Designing a minibinder for the methyltransferase RsmD

The target is RsmD, a bacterial enzyme that methylates guanine 966 of 16S ribosomal RNA, here from the Terrabacteria group.

Target sequence: MKEAGRVIAGSARGTRLEAPGPATRPLADRVKETLFAILEPGLRGARVLDLYAGSGAAGIEALSRGASGATFVERDKAALAVIERNLARTKLGGPAVLIVRGSVASFLDRTPPLPAQRFDVVVLDPPYDDPAELLTTLGRLGRSDGHLRPGGRLVAKHFWRDAPPARIGLLASERVRRFGETALTFYRIEEDG

The 63-residue starting binder: MKKKANIEQLEDLLQEYYGEDELDFDVYPSLLKDENLLKKAKVDDDVVYFKVVDGKVEIINPR

Folding the sequences together gives this model.
């Protein structure tokens, strides 16, 4: 009954994913297809961070397409249970997968590893009713001592009217795509001078 | 009624163990399906051991 769509491509292609609750709207297949088509050149072997993970659909799609590992950050008990079940049914819960119960802010305040070991790709889908949360999270990720690897990529899913700035710290927007009320903004983290 | 997922059971047990209503923790899901193996969750700098026995999560003291 509560579905978060299907895995579109890769090793778990076609597997149905569960959604955390009735108020959660699944990521449309077209949005997911576009998102991962744009990210795909860098996904094989990537360390992926799924912030505001919800059902885990984004991180799971990345794993299915060949990411080497994924970290899912989520604080909602029902969503955490759904992530566990979705990892089990896709068989993508291998040893390089971590579930972090906690807030995104708390996670991003941890000391990141050395730059070469940081995340290659970050996907974030914060709630639309709090656009300040999007900006705060992007600010944390745009720091030189943040959790993105130099040259890493970030995609933010947001309400179309609440497009974040073209630059936030070291993050520079490369592309924006709109699907009705939903937009995706793609950033790359640049080296400081 | 849905069975509680192992991660939900773990959250409940960790909250009781530490006496806190909100508790952050890390867990590797690869170990959640393996019955009867000693597993780890990380709470700040603490490591808490647990097992899954017949679909039930049990916190284990190392003694």
């Amino acid at each position: 009954m509560k579905e978060a769509g299907r895995v579109i491509a890769g090793s778990a292609r076609g597997t149905r994913l569960e959604a955390p609750g009735p108020a959660t709207r699944p990521l449309a297949d077209r949005v997911k297809e576009t998102l991962f088509a744009i990210l795909e050149p860098g996904l094989r072997g990537a360390r992926v961070l799924d912030l505001y993970a919800g059902s885990g659909a984004a991180g799971i799609e990345a794993l299915s397409r060949g990411a080497s590992g994924a970290t899912f950050v989520e604080r909602d008990k029902a969503a955490l249970a759904v992530i566990e079940r979705n990892l089990a049914r896709t068989k993508l819960g291998g040893p390089a997968v971590l579930i972090v119960r906690g807030s995104v802010a708390s996670f991003l305040d941890r000391t990141p590893p050395l730059p070469a070991q940081r995340f290659d790709v970050v996907v974030l889908d914060p709630p639309y009713d709090d656009p300040a949360e999007l900006l705060t999270t992007l600010g944390r990720l745009g720091r030189s001592d943040g959790h993105l690897r130099p040259g890493g990529r970030l995609v933010a899913k947001h309400f179309w009217r609440d497009a974040p700035p073209a630059r936030i710290g070291l993050l520079a927007s490369e592309r924006v795509r709109r699907f009705g009320e939903t937009a995706l903004t793609f950033y790359r983290i640049e080296e400081d001078g | 009624m849905k069975k509680k997922a192992n991660i939900e059971q773990l959250e409940d047990l960790l909250q009781e163990y530490y006496g806190e209503d909100e508790l952050d923790f890390d867990v590797y899901p690869s170990l959640l399906k393996d019955e009867n193996l000693l597993k780890k969750a990380k709470v700040d700098d603490d490591v808490v051991y647990f097992k899954v026995v017949d679909g039930k999560v049990e916190i284990i003291n190392p003694r």

The site on the target comprises a helix running through Lys77, Ala81 and Glu84, a loop at Gly93 to Pro95, a strand from Val97 to Arg101, and the nearby Phe107 and Arg110. The binder meets it with its first helix and first strand. All structures and outcomes here are computed, and none is a laboratory measurement. Each mutant is made from, and compared with, the best design so far, called the incumbent. Substitutions are always in the binder, and residues numbered above 63 belong to the target.

What follows from isoleucine in place of Glu8 and lysine in place of Val27? Computed binding drops sharply. Glu8 lay against the target's Lys77 and Ala81, and Val27 made a backbone hydrogen bond with Ile99. The mutant cannot be placed reliably, so neither substitution can be singled out.

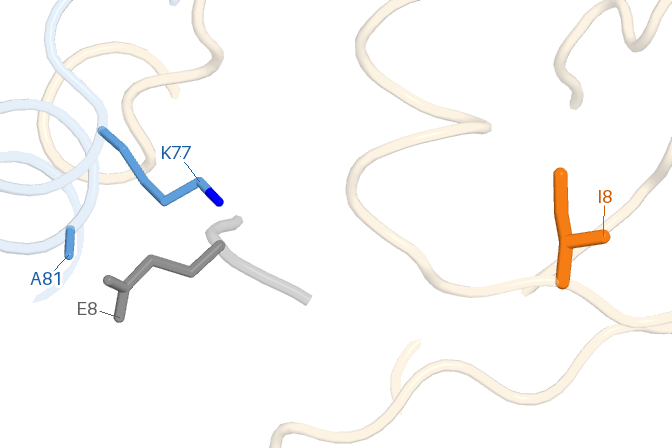
Isoleucine in place of Glu8, laid onto the earlier pose by Lys77 and Ala81, with the old side chain gray, the new one orange and target residues blue. Each close-up shows one of several predicted models, with close polar atoms joined by dashes; a bond that most other predictions lack is treated as absent in the text.

How does the binder fare with alanine in place of Glu11 and leucine in place of Glu22? It is less likely to bind, by the model, and its pose is uncertain. Both glutamates formed salt bridges with the target's Arg101, and Glu22 also with Arg75. Uncharged replacements cannot do this, which may explain the loss.

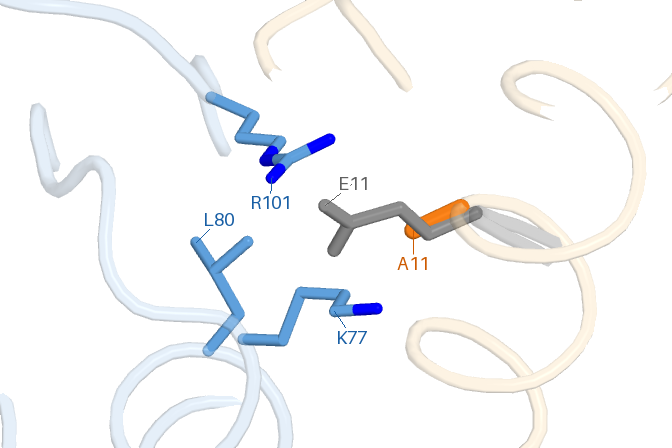
Alanine in place of Glu11, with the target's Lys77, Leu80 and Arg101.

What about tryptophan in place of Asp26 and phenylalanine in place of Leu32? The pair is predicted to strengthen binding and becomes the incumbent. Asp26 touched Leu98 and paired with Arg110. Trp26 spreads across Leu98, Val100, Phe107 and Arg110, while the binder's Asp45 takes over the salt bridge. Phe32 rests on Glu84, as leucine did. Covering the hydrophobic patch plausibly helps, though tryptophan is not tested alone.

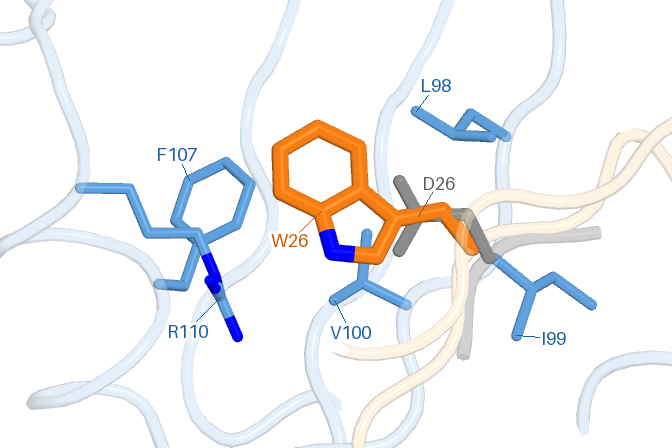
Tryptophan in place of Asp26, with the target's Leu98, Val100, Phe107 and Arg110.

What is the effect of aspartate in place of Asn6 and valine in place of Pro29? Computed binding goes down. Valine keeps proline's contacts with Val97 and Ile99, reaches Leu87, and adds backbone hydrogen bonds to Gly94 and Val97. Asp6 gains a backbone hydrogen bond to Glu84 but brings a negative charge close to it, a possible source of repulsion. The Asp45 salt bridge also disappears.

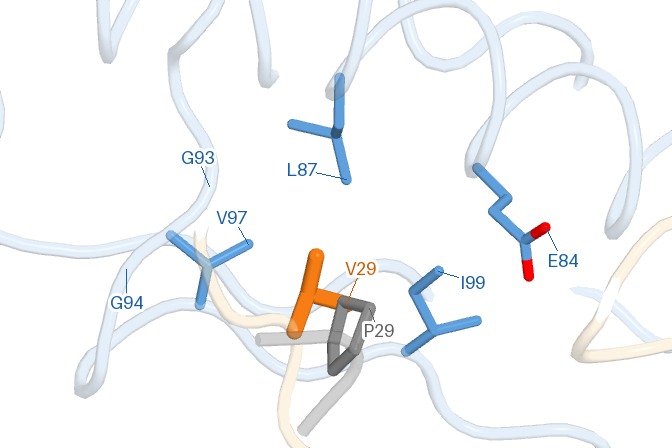
Valine in place of Pro29, with the target's Leu87, Gly94, Val97 and Ile99.

And phenylalanine in place of Ala5 with tyrosine in place of Lys42? This mutant is predicted to be deleterious. Ala5 only grazed Glu84, whereas Phe5 leans on Ala81. Tyr42 removes a positive charge near Arg110 but makes no lasting contact. The cost may lie elsewhere, as Trp26 leaves Phe107 and Asp45 leaves Arg110.

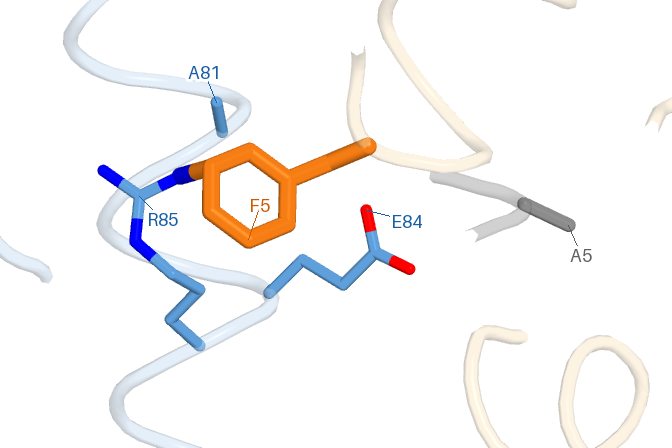
Phenylalanine in place of Ala5, with the old binder laid onto the new pose by the target's Ala81, Glu84 and Arg85.

What does valine in place of Pro29 do alongside alanine in place of Ser30? The model finds binding less likely. Val29 again adds Leu87 and a backbone bond to Val97, while Ala30, like serine, merely brushes the Gly93 to Pro95 loop. The loss of Trp26's contact with Phe107 and of the Asp45 salt bridge may outweigh those additions.

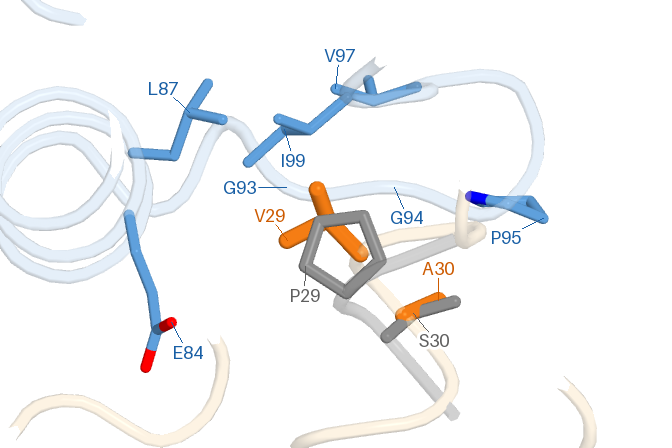
Valine and alanine in place of Pro29 and Ser30, with the target's Leu87, Gly93 to Pro95, Val97 and Ile99.

How do phenylalanine in place of Tyr28 and isoleucine in place of Pro29 compare? They are predicted to weaken binding. Phe28 keeps Leu98 but loses Val97. Ile29 extends proline's reach to Glu84, Leu87 and Gly93 and bonds to the Val97 backbone, while Asp45 again lets go of Arg110. Wider contact at position 29 does not guarantee a better prediction.

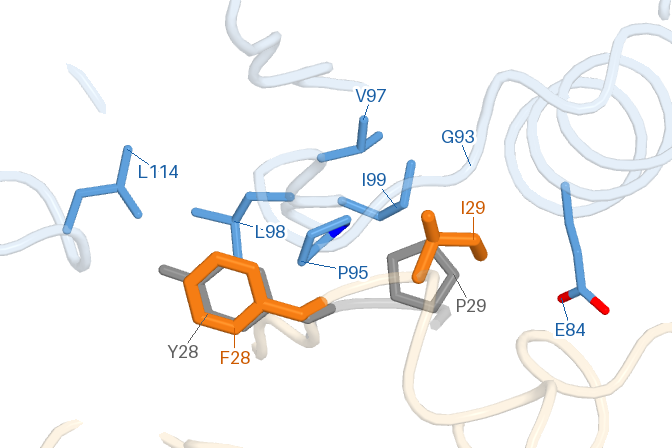
Phenylalanine and isoleucine in place of Tyr28 and Pro29, with the target's Glu84, Gly93 and Val97 to Ile99.

What comes of glutamate in place of Lys3, arginine in place of Gln15 and aspartate in place of Leu31? Computed binding goes up, and all three are carried forward. None of the old residues held a steady contact, and among the new ones only Arg15 approaches the target, near the similarly charged Lys77. The contacts do not explain the gain.

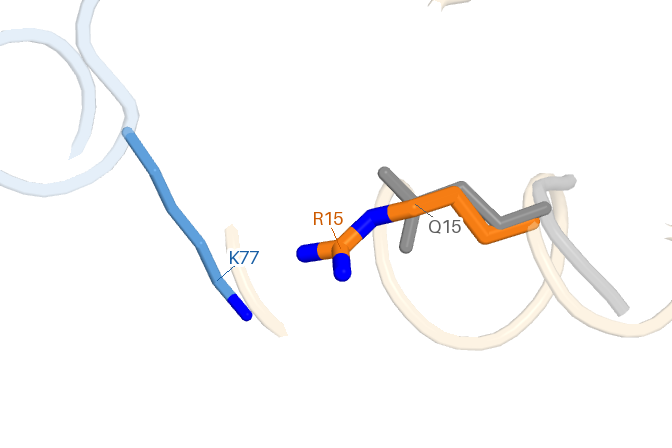
Arginine in place of Gln15, with the target's Lys77.

What happens with alanine in place of Ser30 and arginine in place of Lys39? The result is predicted to be neutral, so the incumbent stays. Position 30 skims the target's loop with either side chain, and position 39 keeps its charge and has no lasting contact.

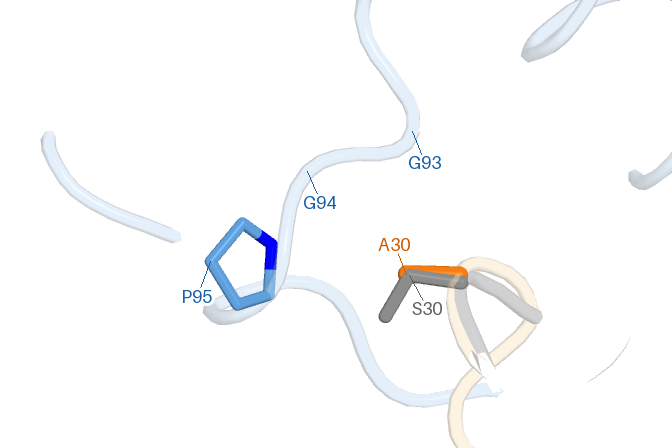
Alanine in place of Ser30, with the target's Gly93, Gly94 and Pro95.

What of glutamate in place of Tyr28 with valine in place of Pro29? Predicted binding weakens. Glu28 keeps Leu98 and adds Pro95, and Val29 gains Leu87 and the Val97 backbone bond, but Trp26 loses Leu98. A carboxylate may suit this nonpolar surface less than an aromatic ring does.

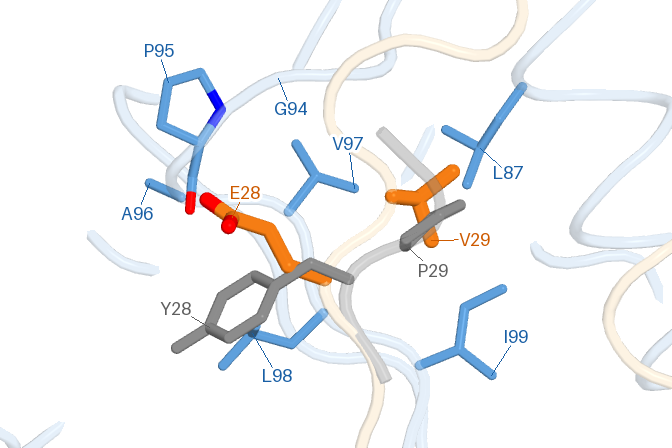
Glutamate and valine in place of Tyr28 and Pro29, with the target's Leu87, Pro95 and Val97 to Ile99.

How does the binder respond to phenylalanine in place of Ala5, valine in place of Glu8 and leucine in place of Val48? It is far less likely to bind, by the model. Ala5 and Glu8 faced the target's helix, while Val48 had no steady target contact. No dependable pose emerges to reveal the cause.

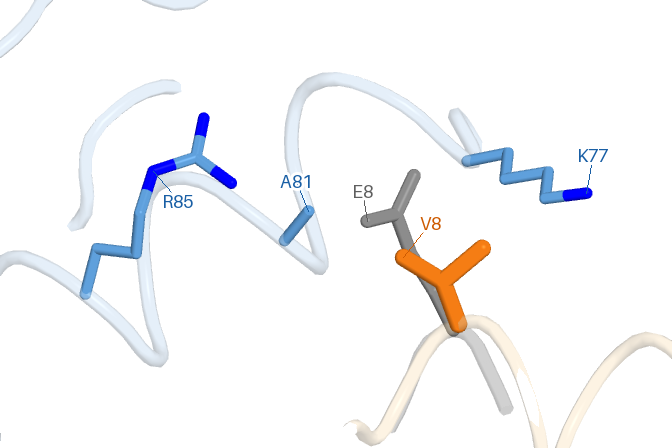
Valine in place of Glu8, laid onto the earlier pose by the target's Lys77, Ala81 and Arg85.

What does leucine in place of both Phe25 and Phe32 do? Computed binding falls steeply, leaving the pose unresolved. Phe25 lay against Arg101 and bonded to its backbone, and Phe32 lay against Glu84. Flat rings may fit these long side chains better, although the starting design did hold a pose with Leu32.

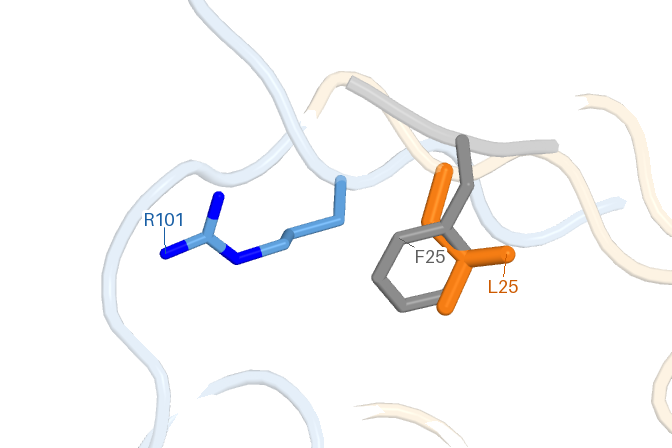
Leucine in place of Phe25, with the target's Arg101.

What results from glutamate in place of Asp12, valine in place of Pro29 and alanine in place of Ser30? The trio is predicted to be beneficial and becomes the incumbent. Glu12 gives up the salt bridge to Lys77, which Glu22 picks up, and the pose shifts. Val29 now faces Pro95 and Leu98. Ala30 takes proline's former place on Val97 and Ile99, with backbone bonds to Gly94 and Val97, and Phe25 loses its backbone bond to Arg101. The strand appears to have slipped by one residue. The same substitutions at 29 and 30 lowered predicted binding earlier, so their effect seems to depend on Glu12 or on the substitutions adopted since.

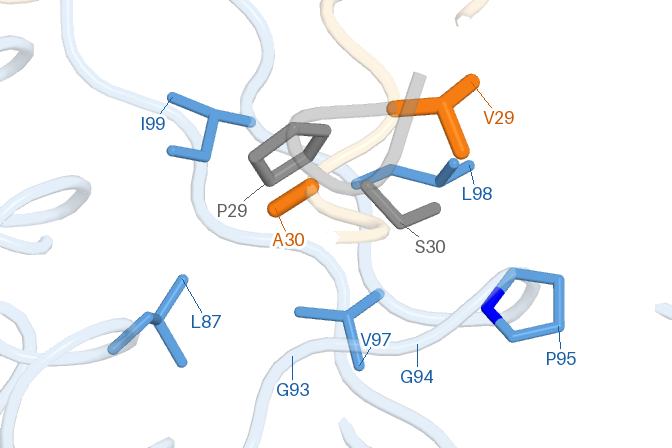
Valine and alanine in place of Pro29 and Ser30, with the target's Gly94, Pro95 and Val97 to Ile99.

What about valine in place of Glu8 with tyrosine in place of Lys42? Binding is more likely, by the model, and both are kept. Glu8 touched Ala81, whereas Val8 settles against Lys77, perhaps along its hydrocarbon stem. Position 42 has no steady contact before or after. Glu11 gains contact with Arg101, and Glu22 releases Lys77. Both substitutions appeared in earlier losing mutants, so context evidently matters.

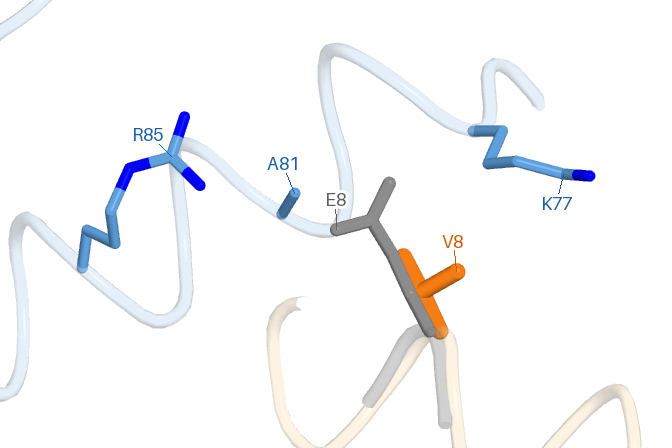
Valine in place of Glu8, with the target's Lys77, Ala81 and Arg85.

How do histidine in place of Asn6, tyrosine in place of Ile7 and isoleucine in place of Trp26 fare? They are predicted to weaken binding greatly. His6 and Ile26 preserve their predecessors' contacts with Glu84 and Arg101, respectively. Ile7 nestled among Leu80, Glu84 and Ile99, but Tyr7 loses the packing on the latter two and turns toward Arg101, which Glu11 no longer lies against. Tyrosine may be too bulky here, though the smaller side chain at 26 could also contribute.

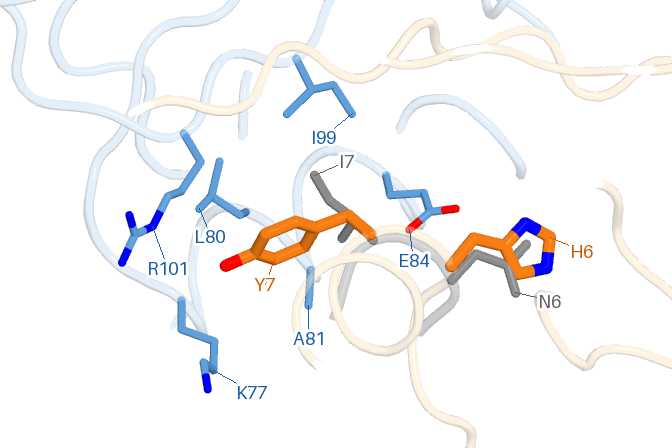
Histidine and tyrosine in place of Asn6 and Ile7, with the target's Leu80, Glu84, Ile99 and Arg101.

What follows from tryptophan in place of Asp24, asparagine in place of Tyr28 and threonine in place of Val29? Computed binding plunges, and no pose can be trusted. Asp24 made a backbone hydrogen bond to Arg101, Tyr28 lay on and hydrogen-bonded to both Glu84 and Ile99, and Val29 covered Pro95 and Leu98. More polar residues at 28 and 29 probably spoil that packing, but Trp24 may share the blame.

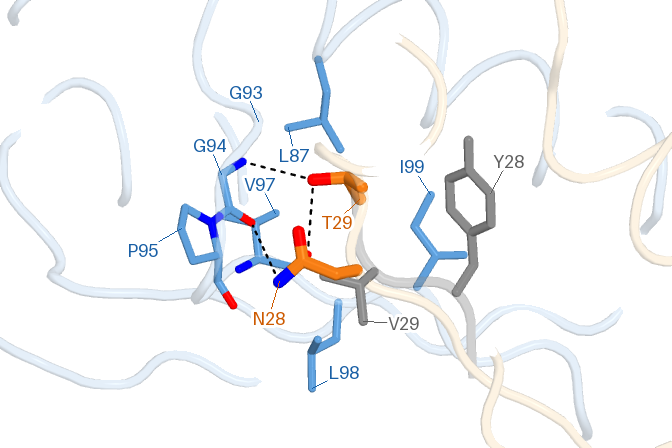
Asparagine and threonine in place of Tyr28 and Val29, with the target's Pro95, Leu98 and Ile99.

The best design overall is the mutant that added Val8 and Tyr42. It has a confidently modelled interface and is predicted to bind far better than the start.

Final sequence: MKEKANIVQLEELLREYYGEDELDFWVYVADFKDENLLKKAYVDDDVVYFKVVDGKVEIINPR

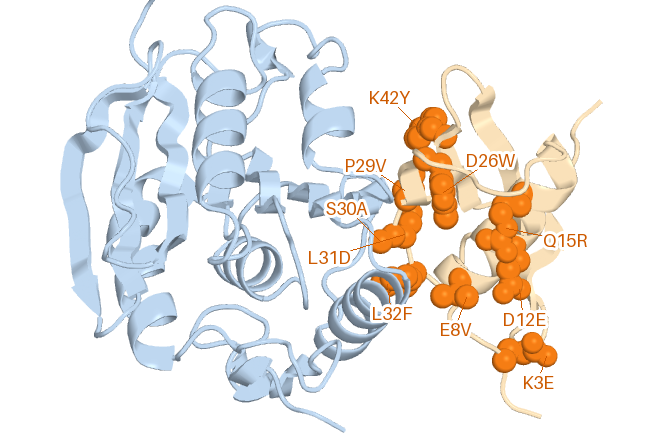
The final complex, with the target pale blue, the binder pale orange and side chains that differ from the start as orange spheres.

The predictions favor a binder strand whose backbone pairs with the target's, through Trp26 to Arg101, Tyr28 to Ile99, and Ala30 to Gly94 and Val97. They favor hydrophobic side chains around it: Phe25 on Val100 and Phe107, valines at 27 and 29 by Leu98, and aromatic rings at 28 and 32 against Glu84. On the binder's helix, they favor the branched aliphatic Ile7 between Leu80 and Ile99, and accommodate Val8 against Lys77. Acidic Glu11 and Asp44 complement the target's Arg101 and Arg110. Since every mutant combined substitutions, the cautions are tentative: avoid bulky rings at 5 and 7, an acid next to Glu84, stripping the acids that face Arg101, and trading the strand's hydrophobic residues for polar ones.